# Designing a minibinder for a Streptomyces tRNA adenosine deaminase-associated protein

The target, a tRNA adenosine deaminase-associated protein from Streptomyces (possibly one domain of it): MYFAALLARTEDGWEASDTELDDVETLADLADLAREASTDDDTVLVMIEQEGAWFGVVRVDGEDDPRIYVSDAAAAARSSYGEILLTDELLGREPGDDGPDLDSLDLDGTEDGEPVSAEDDEDPSSALITHGPLGDDKILDDLGISAKELQTLEAEDALSAIAEALGASEVLETVR

The starting design, a 71-residue minibinder with three helices: SAARRAARRLFLLARVLIYYYYNYAGQSGYSADEYYDVYARELRSFPREFGVSRKVYEAAAEYLRKALEAR

The site combines short target helices, which carry Ala73, Ala74, Arg78 and Glu83, with long, largely acidic loops dotted with nonpolar residues such as Leu107, Val116 and Leu128. All structures and binding effects described here come from computation, not measurement. Each mutant is compared with the working design, the best so far.

## p.Val16Met/p.Val38Leu

In the binder, Val16 of helix 1 rests on target Ala73 and Ala74, and Val38 of helix 2 on target Leu128. What happens when both grow?

Computed binding goes down sharply, and the starting design stays. The mutant cannot be placed reliably on the target. Crowding is plausible, but this pair cannot show which replacement is responsible.

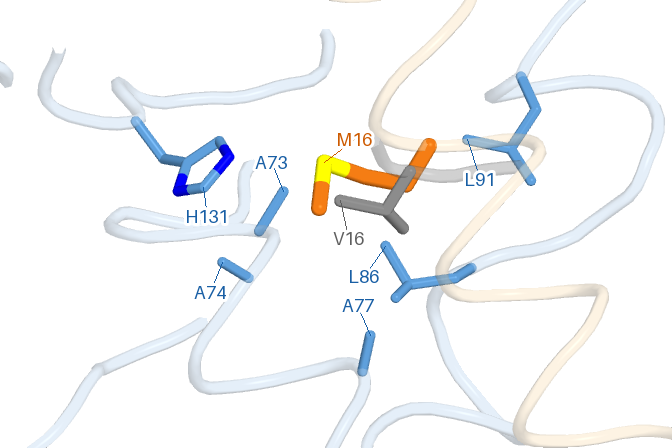
The p.Val16Met replacement near target Ala73 and Ala74, with the old side chain gray, the new one orange and target residues blue. The close-ups each come from a single predicted structure, whose polar contacts are dashed; the text follows the consensus of the predictions, so the two can differ.

## p.Arg4Glu/p.Arg54Lys

Binder Arg4 in helix 1 forms a salt bridge with target Asp103, as does binder Arg54 in helix 3 with target Glu114. How do glutamate and lysine compare?

The pair is predicted to be beneficial and enters the working design. Both bridges disappear, but Glu4 lies against target Leu107, while Lys54 and binder Tyr57 meet target Val116. Nonpolar packing may outweigh the lost charge pairs, though neither replacement can be credited alone.

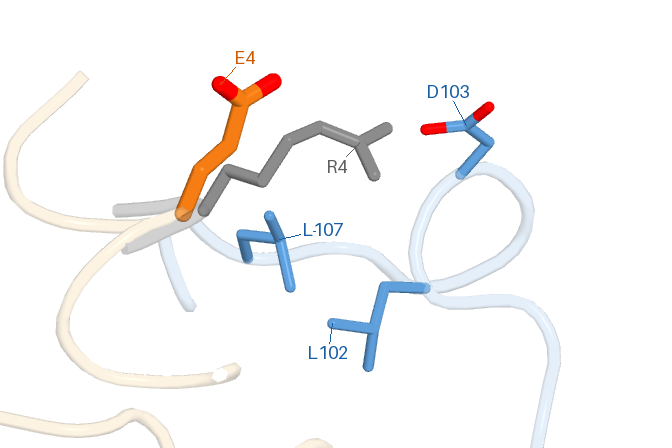
The p.Arg4Glu replacement with target Leu102, Asp103 and Leu107.

## p.Tyr39Asn

Binder Tyr39 in helix 2 hydrogen-bonds to the backbone of target Ile129 and packs against Ile129 and Thr130. Can asparagine do the same job?

The replacement is predicted to be harmful and is dropped. Asn39 only grazes those residues, and binder Tyr35 loses target Leu128, among other shifts. Asparagine can form hydrogen bonds, but probably lacks the reach and broad surface needed here.

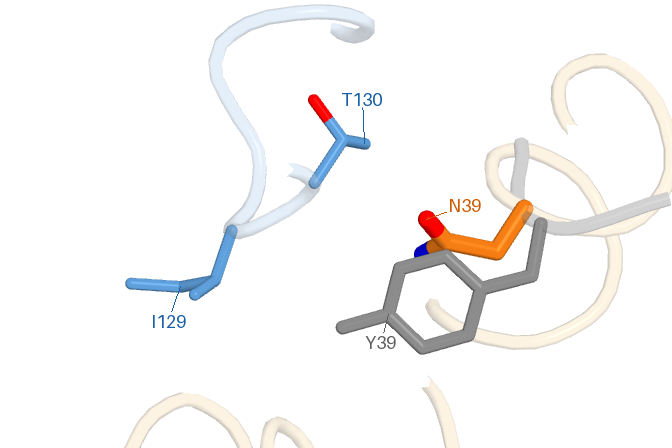
The p.Tyr39Asn replacement beside target Ile129 and Thr130.

## p.Lys54Glu/p.Lys55Val

In binder helix 3, Lys54 leans on target Val116 and Lys55 just brushes target Asp106. What follows from exchanging them for glutamate and valine?

Computed binding holds steady, so both lysines stay. Glu54 and Val55 make only faint contact with target Glu114 and Asp106, respectively, and binder Tyr57 leaves Val116. Neither positive charge seems essential.

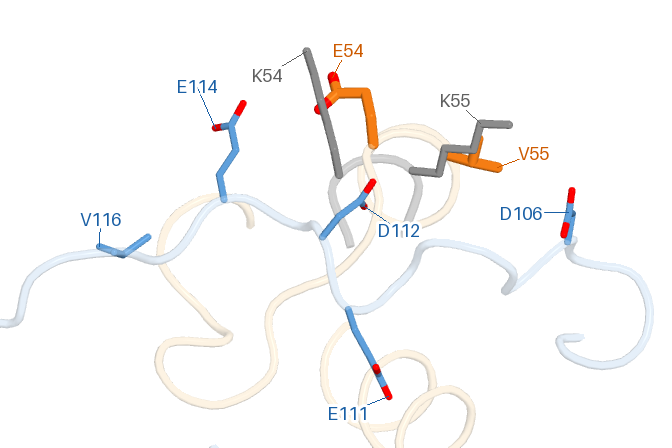
The p.Lys54Glu/p.Lys55Val replacements near target Asp106, Glu114 and Val116.

## p.Glu4Arg/p.Arg48Asp

Binder Glu4 contacts target Leu107, while binder Arg48 in helix 2 skims target Ala118. What if both charges are reversed?

This mutant is predicted to be deleterious and is set aside. Arg4 regains its bridge to target Asp103, Asp48 sits at the edge of target Asp112, and binder tyrosines rearrange around target Leu128 and Ile129. An aspartate facing an acidic loop may be unfavorable, but its effect is not isolated.

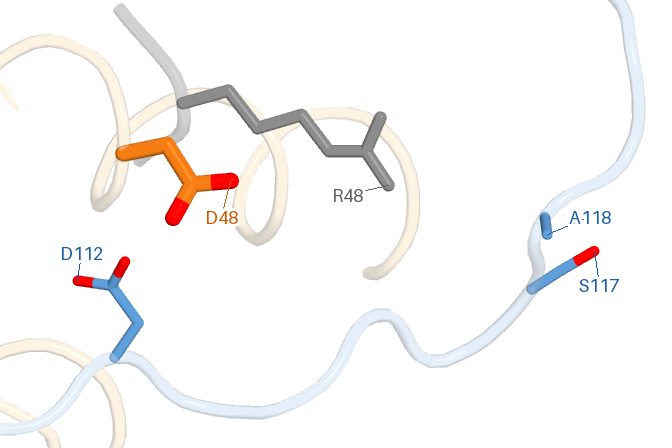
The p.Arg48Asp replacement with target Asp112, Ser117 and Ala118.

## p.Val16Met

Binder Val16 still sits against target Ala73 and Ala74. How does methionine fare as the only replacement?

It is predicted to be very harmful, and valine stays. Again, no trustworthy arrangement of the complex emerges. Small alanines let a helix approach closely, probably leaving too little room for methionine. This replacement could account for the earlier double mutant's loss, leaving the effect of Leu38 unknown.

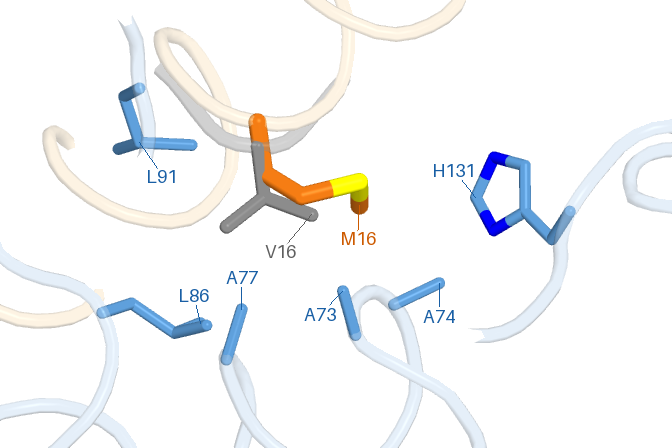
The p.Val16Met replacement among target Ala73, Ala74, Ala77, Leu86, Leu91 and His131.

## p.Lys55Tyr

Binder Lys55 has only a glancing contact with target Asp106. What does an aromatic ring do here?

The replacement is predicted to be neutral and is not kept. Tyr55 finds no lasting partner on the target, and a few contacts shift elsewhere. Like the valine result, this suggests that position 55 contributes little.

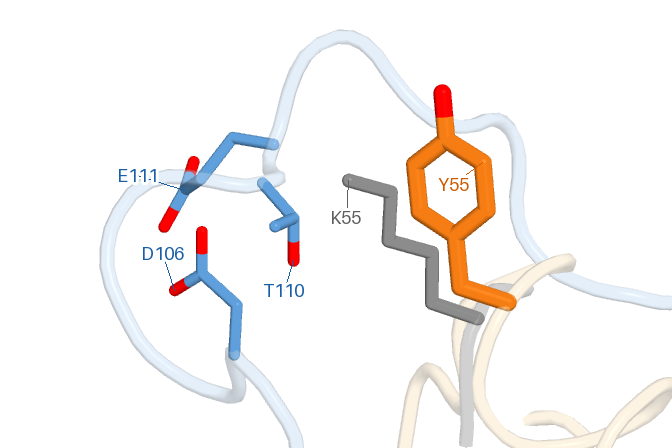
The p.Lys55Tyr replacement near target Asp106, Thr110 and Glu111.

## p.Pro47Ala

Binder Pro47 lies within helix 2 and makes no consistent contact with the target. Does alanine make a difference?

Computed binding goes up, and Ala47 joins the working design. It lightly touches target Val116, on which binder Arg48 now packs, and binder Ala7 meets target Leu107. Binder Glu42 and Ser45 lose their polar links to target Arg78. Proline cannot donate a backbone hydrogen bond, so alanine may allow a more regular, better-seated helix.

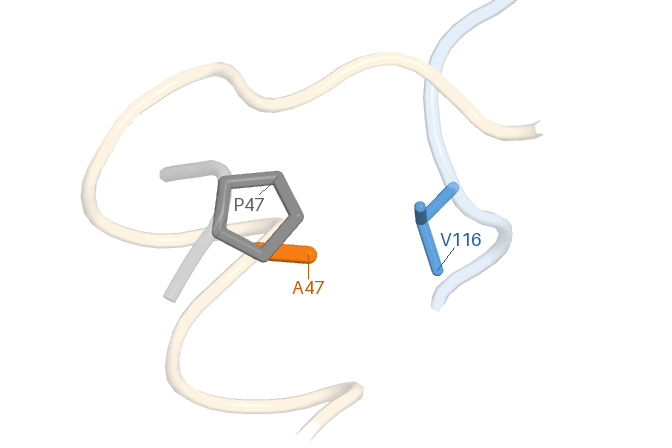
The p.Pro47Ala replacement beside target Val116.

## p.Arg15Ala/p.Arg44Gln

Binder Arg15 in helix 1 pairs with target Asp88 and rests on Leu91; binder Arg44 in helix 2 pairs with target Asp121 and rests on Val116. How much do these charges matter?

Removing both is predicted to be harmless, but brings no gain, so the arginines remain. Ala15 hardly reaches target Leu91 and Arg93, while Gln44 keeps the Val116 contact. Salt bridges compete with water, which may explain why these seem dispensable.

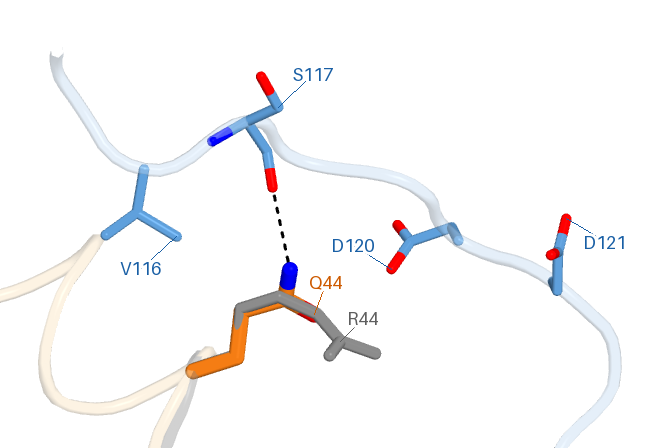
The p.Arg44Gln replacement with target Val116 and Asp121.

## p.Glu4Ala

Binder Glu4 packs against target Leu107 and now lies near the like charge of target Asp108. What does trimming it to alanine do?

Computed binding is essentially unchanged, and Glu4 stays. Ala4 still touches Leu107 and forms a backbone-to-backbone hydrogen bond with it. The nearby like charges apparently cost little.

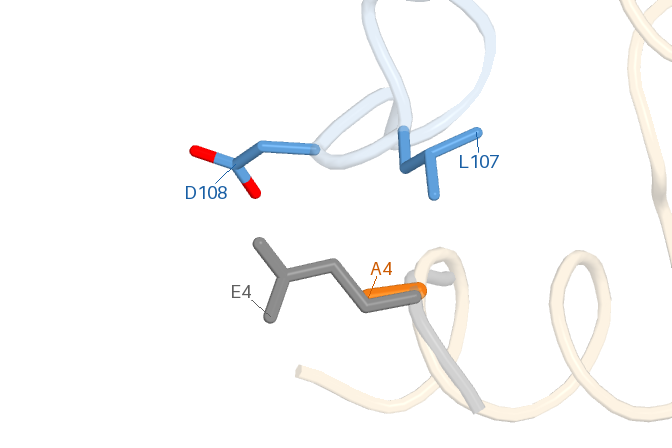
The p.Glu4Ala replacement beside target Leu107 and Asp108.

## p.Glu4Arg/p.Tyr39Asn

Binder Glu4 adjoins target Leu107 and Asp108, and binder Tyr39 holds target Ile129 and Thr130. How do arginine and asparagine fare together?

The combination is predicted to be deleterious, and the working design stands. Arg4 bridges to target Asp103 and keeps Leu107, but Asn39 scarcely meets its neighbors, and binder Tyr35 again loses target Leu128. Asn39 is the likelier cause, since it lowers computed binding on its own.

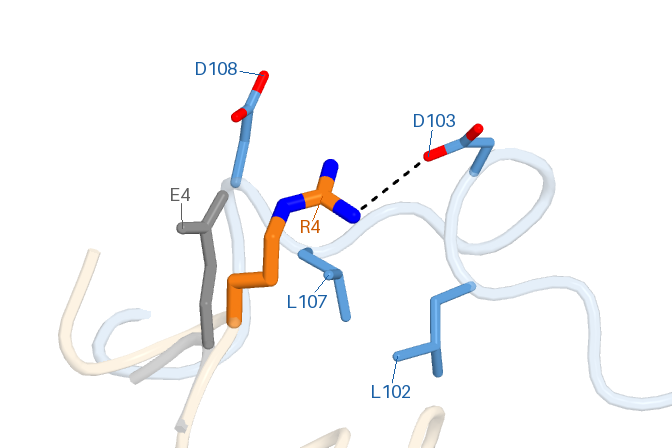
The p.Glu4Arg replacement with target Asp103, Leu107 and Asp108.

## p.Tyr30Gly

Binder Tyr30, in the loop after helix 1, lies against target Leu128. What happens without its side chain?

The replacement is predicted to be neutral and is not adopted. Gly30 retains only a trace of the contact. Binder Tyr35 and Val38 also cover Leu128, which may make this ring redundant.

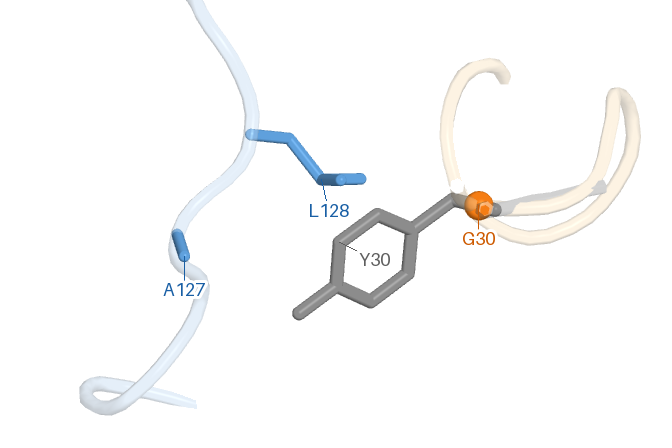
The p.Tyr30Gly replacement near target Ala127 and Leu128.

## p.Ala59Ile/p.Tyr63Phe

In binder helix 3, Ala59 touches target Leu105, and Tyr63 touches target Gly99 and Pro100. What comes of making both more hydrophobic?

Computed binding stays level, so neither is carried forward. Ile59 adds target Pro100, and Phe63 adds target Asp98. The broader contact brings no evident reward, perhaps because this loop is flexible.

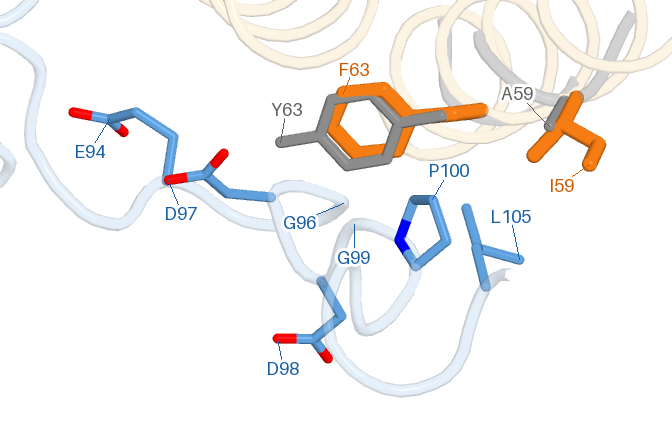
The p.Ala59Ile/p.Tyr63Phe replacements along target Asp98, Gly99, Pro100 and Leu105.

## p.Ala59Val

Binder Ala59 meets target Leu105 with just a methyl group. How does a branched valine compare?

Valine is predicted to be harmless, without improving on the working design, which keeps alanine. Val59 packs on the same leucine. The position seems to have room for extra bulk but no need of it.

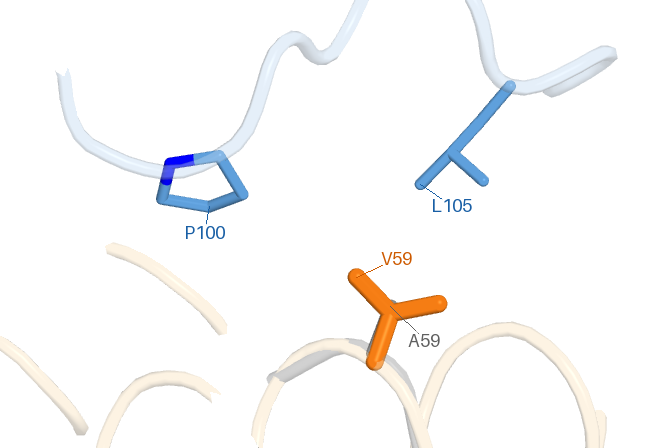
The p.Ala59Val replacement with target Pro100 and Leu105.

## p.Glu4Arg/p.Ala25Ser

Binder Glu4 sits by target Leu107 and Asp108, while binder Ala25, in the loop after helix 1, has no regular target partner. What do arginine and serine bring?

Together they are predicted to be helpful, and both enter the working design. Arg4 keeps Leu107 and forms salt bridges with target Asp103 and Asp108; Ser25 stays clear of the target. Charge pairing is a plausible reason, but Arg4 is never tested alone, and its effect may depend on the rest of the binder. Serine could also act through the loop's shape.

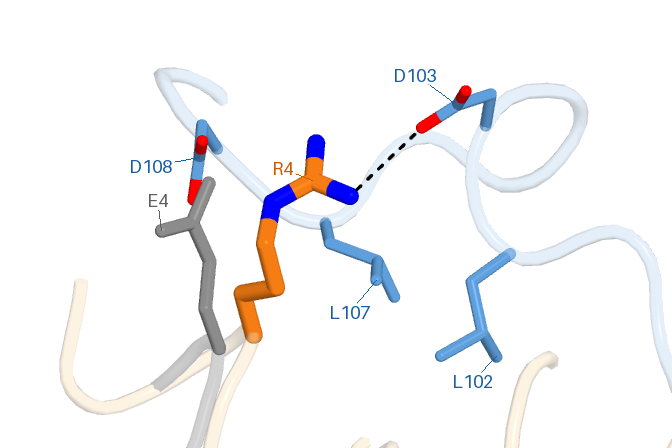
The p.Glu4Arg replacement among target Leu102, Asp103, Leu107 and Asp108.

## p.Arg44Asn/p.Arg48Met

Binder Arg44 contacts target Val116 and Asp121, and binder Arg48 contacts target Val116 and Ala118. What if both become uncharged?

The mutant is predicted to be neutral, and the arginines are retained. Asn44 and Met48 both settle on target Pro115, while binder Ser53 and Lys54 lose contacts with the same loop. This stretch of the target appears to accept different packing arrangements.

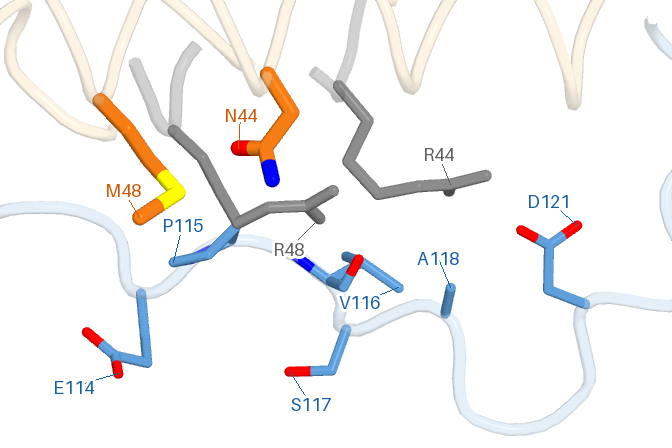
The p.Arg44Asn/p.Arg48Met replacements near target Pro115, Val116, Ala118 and Asp121.

## p.Ala32Ile/p.Val38Ala

In binder helix 2, Ala32 makes no persistent target contact and Val38 rests on target Leu128. What happens when the first grows and the second shrinks?

Computed binding shows no clear change, and the pair is left behind. Ile32 remains out of contact, and Ala38 only brushes target Leu128 and Thr130. Close packing at position 38 seems optional, at least alongside Ile32.

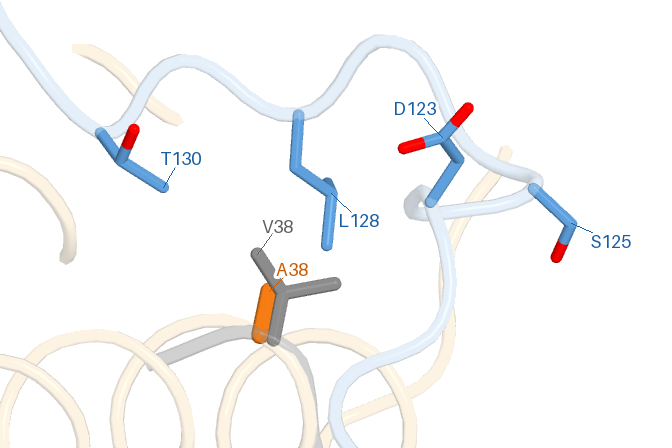
The p.Val38Ala replacement with target Leu128 and Thr130.

## p.Phe50Tyr/p.Val52Ala

Binder Phe50 in helix 2 lies against target Arg78, and binder Val52 in the next loop grazes target Val116. How do tyrosine and alanine fare?

They are predicted to be neutral, leaving the working design as it is. Tyr50 has no stable target contact, and Ala52 still grazes Val116. Binder Arg9 and Arg15 gain hydrogen bonds to the target backbone while other helix 1 contacts are lost, so the shifts may cancel.

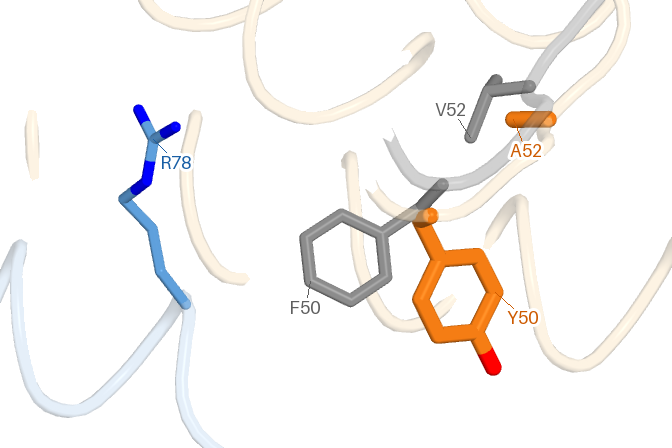
The p.Phe50Tyr/p.Val52Ala replacements, with target Arg78.

## The final design

The best design overall is the p.Glu4Arg/p.Ala25Ser mutant: SAARRAARRLFLLARVLIYYYYNYSGQSGYSADEYYDVYARELRSFAREFGVSKKVYEAAAEYLRKALEAR

Position 4 has returned to arginine, so the net change from the start is p.Ala25Ser/p.Pro47Ala/p.Arg54Lys. Its computed binding is far better than the starting design's, and its interface is modelled with confidence.

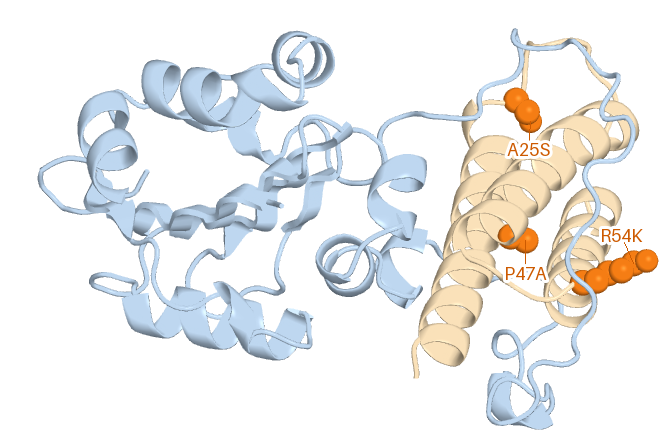
The whole final complex, with the target pale blue, the binder pale orange and side chains that differ from the start as orange spheres.

## What this target wants from a binder

The predictions favor a compact valine at binder position 16, against target Ala73 and Ala74, and a tyrosine at position 39, long enough to reach the backbone of target Ile129. They also favor alanine over proline at position 47, near target Val116.

Several untested binder residues carry much of the modelled interface. Phe11 and Leu12 provide nonpolar packing against target Leu102, Leu105 and Leu86, while Tyr20 and Tyr24 hydrogen-bond to the target backbone. Arg8 and Arg9 pair with target Glu83, and Glu49 with target Arg78.

Positive charge suits this acidic surface, but individual salt bridges often look expendable. Arg4, Ser25 and Lys54 are each favored only as part of a pair of replacements. Binder positions 15, 30, 44, 55, 59 and 63 tolerate the changes tried, without predicted gain.

The predictions argue most strongly against methionine at binder position 16, then against asparagine at 39 and, less certainly, against aspartate at 48, where it faces the target's acidic loop.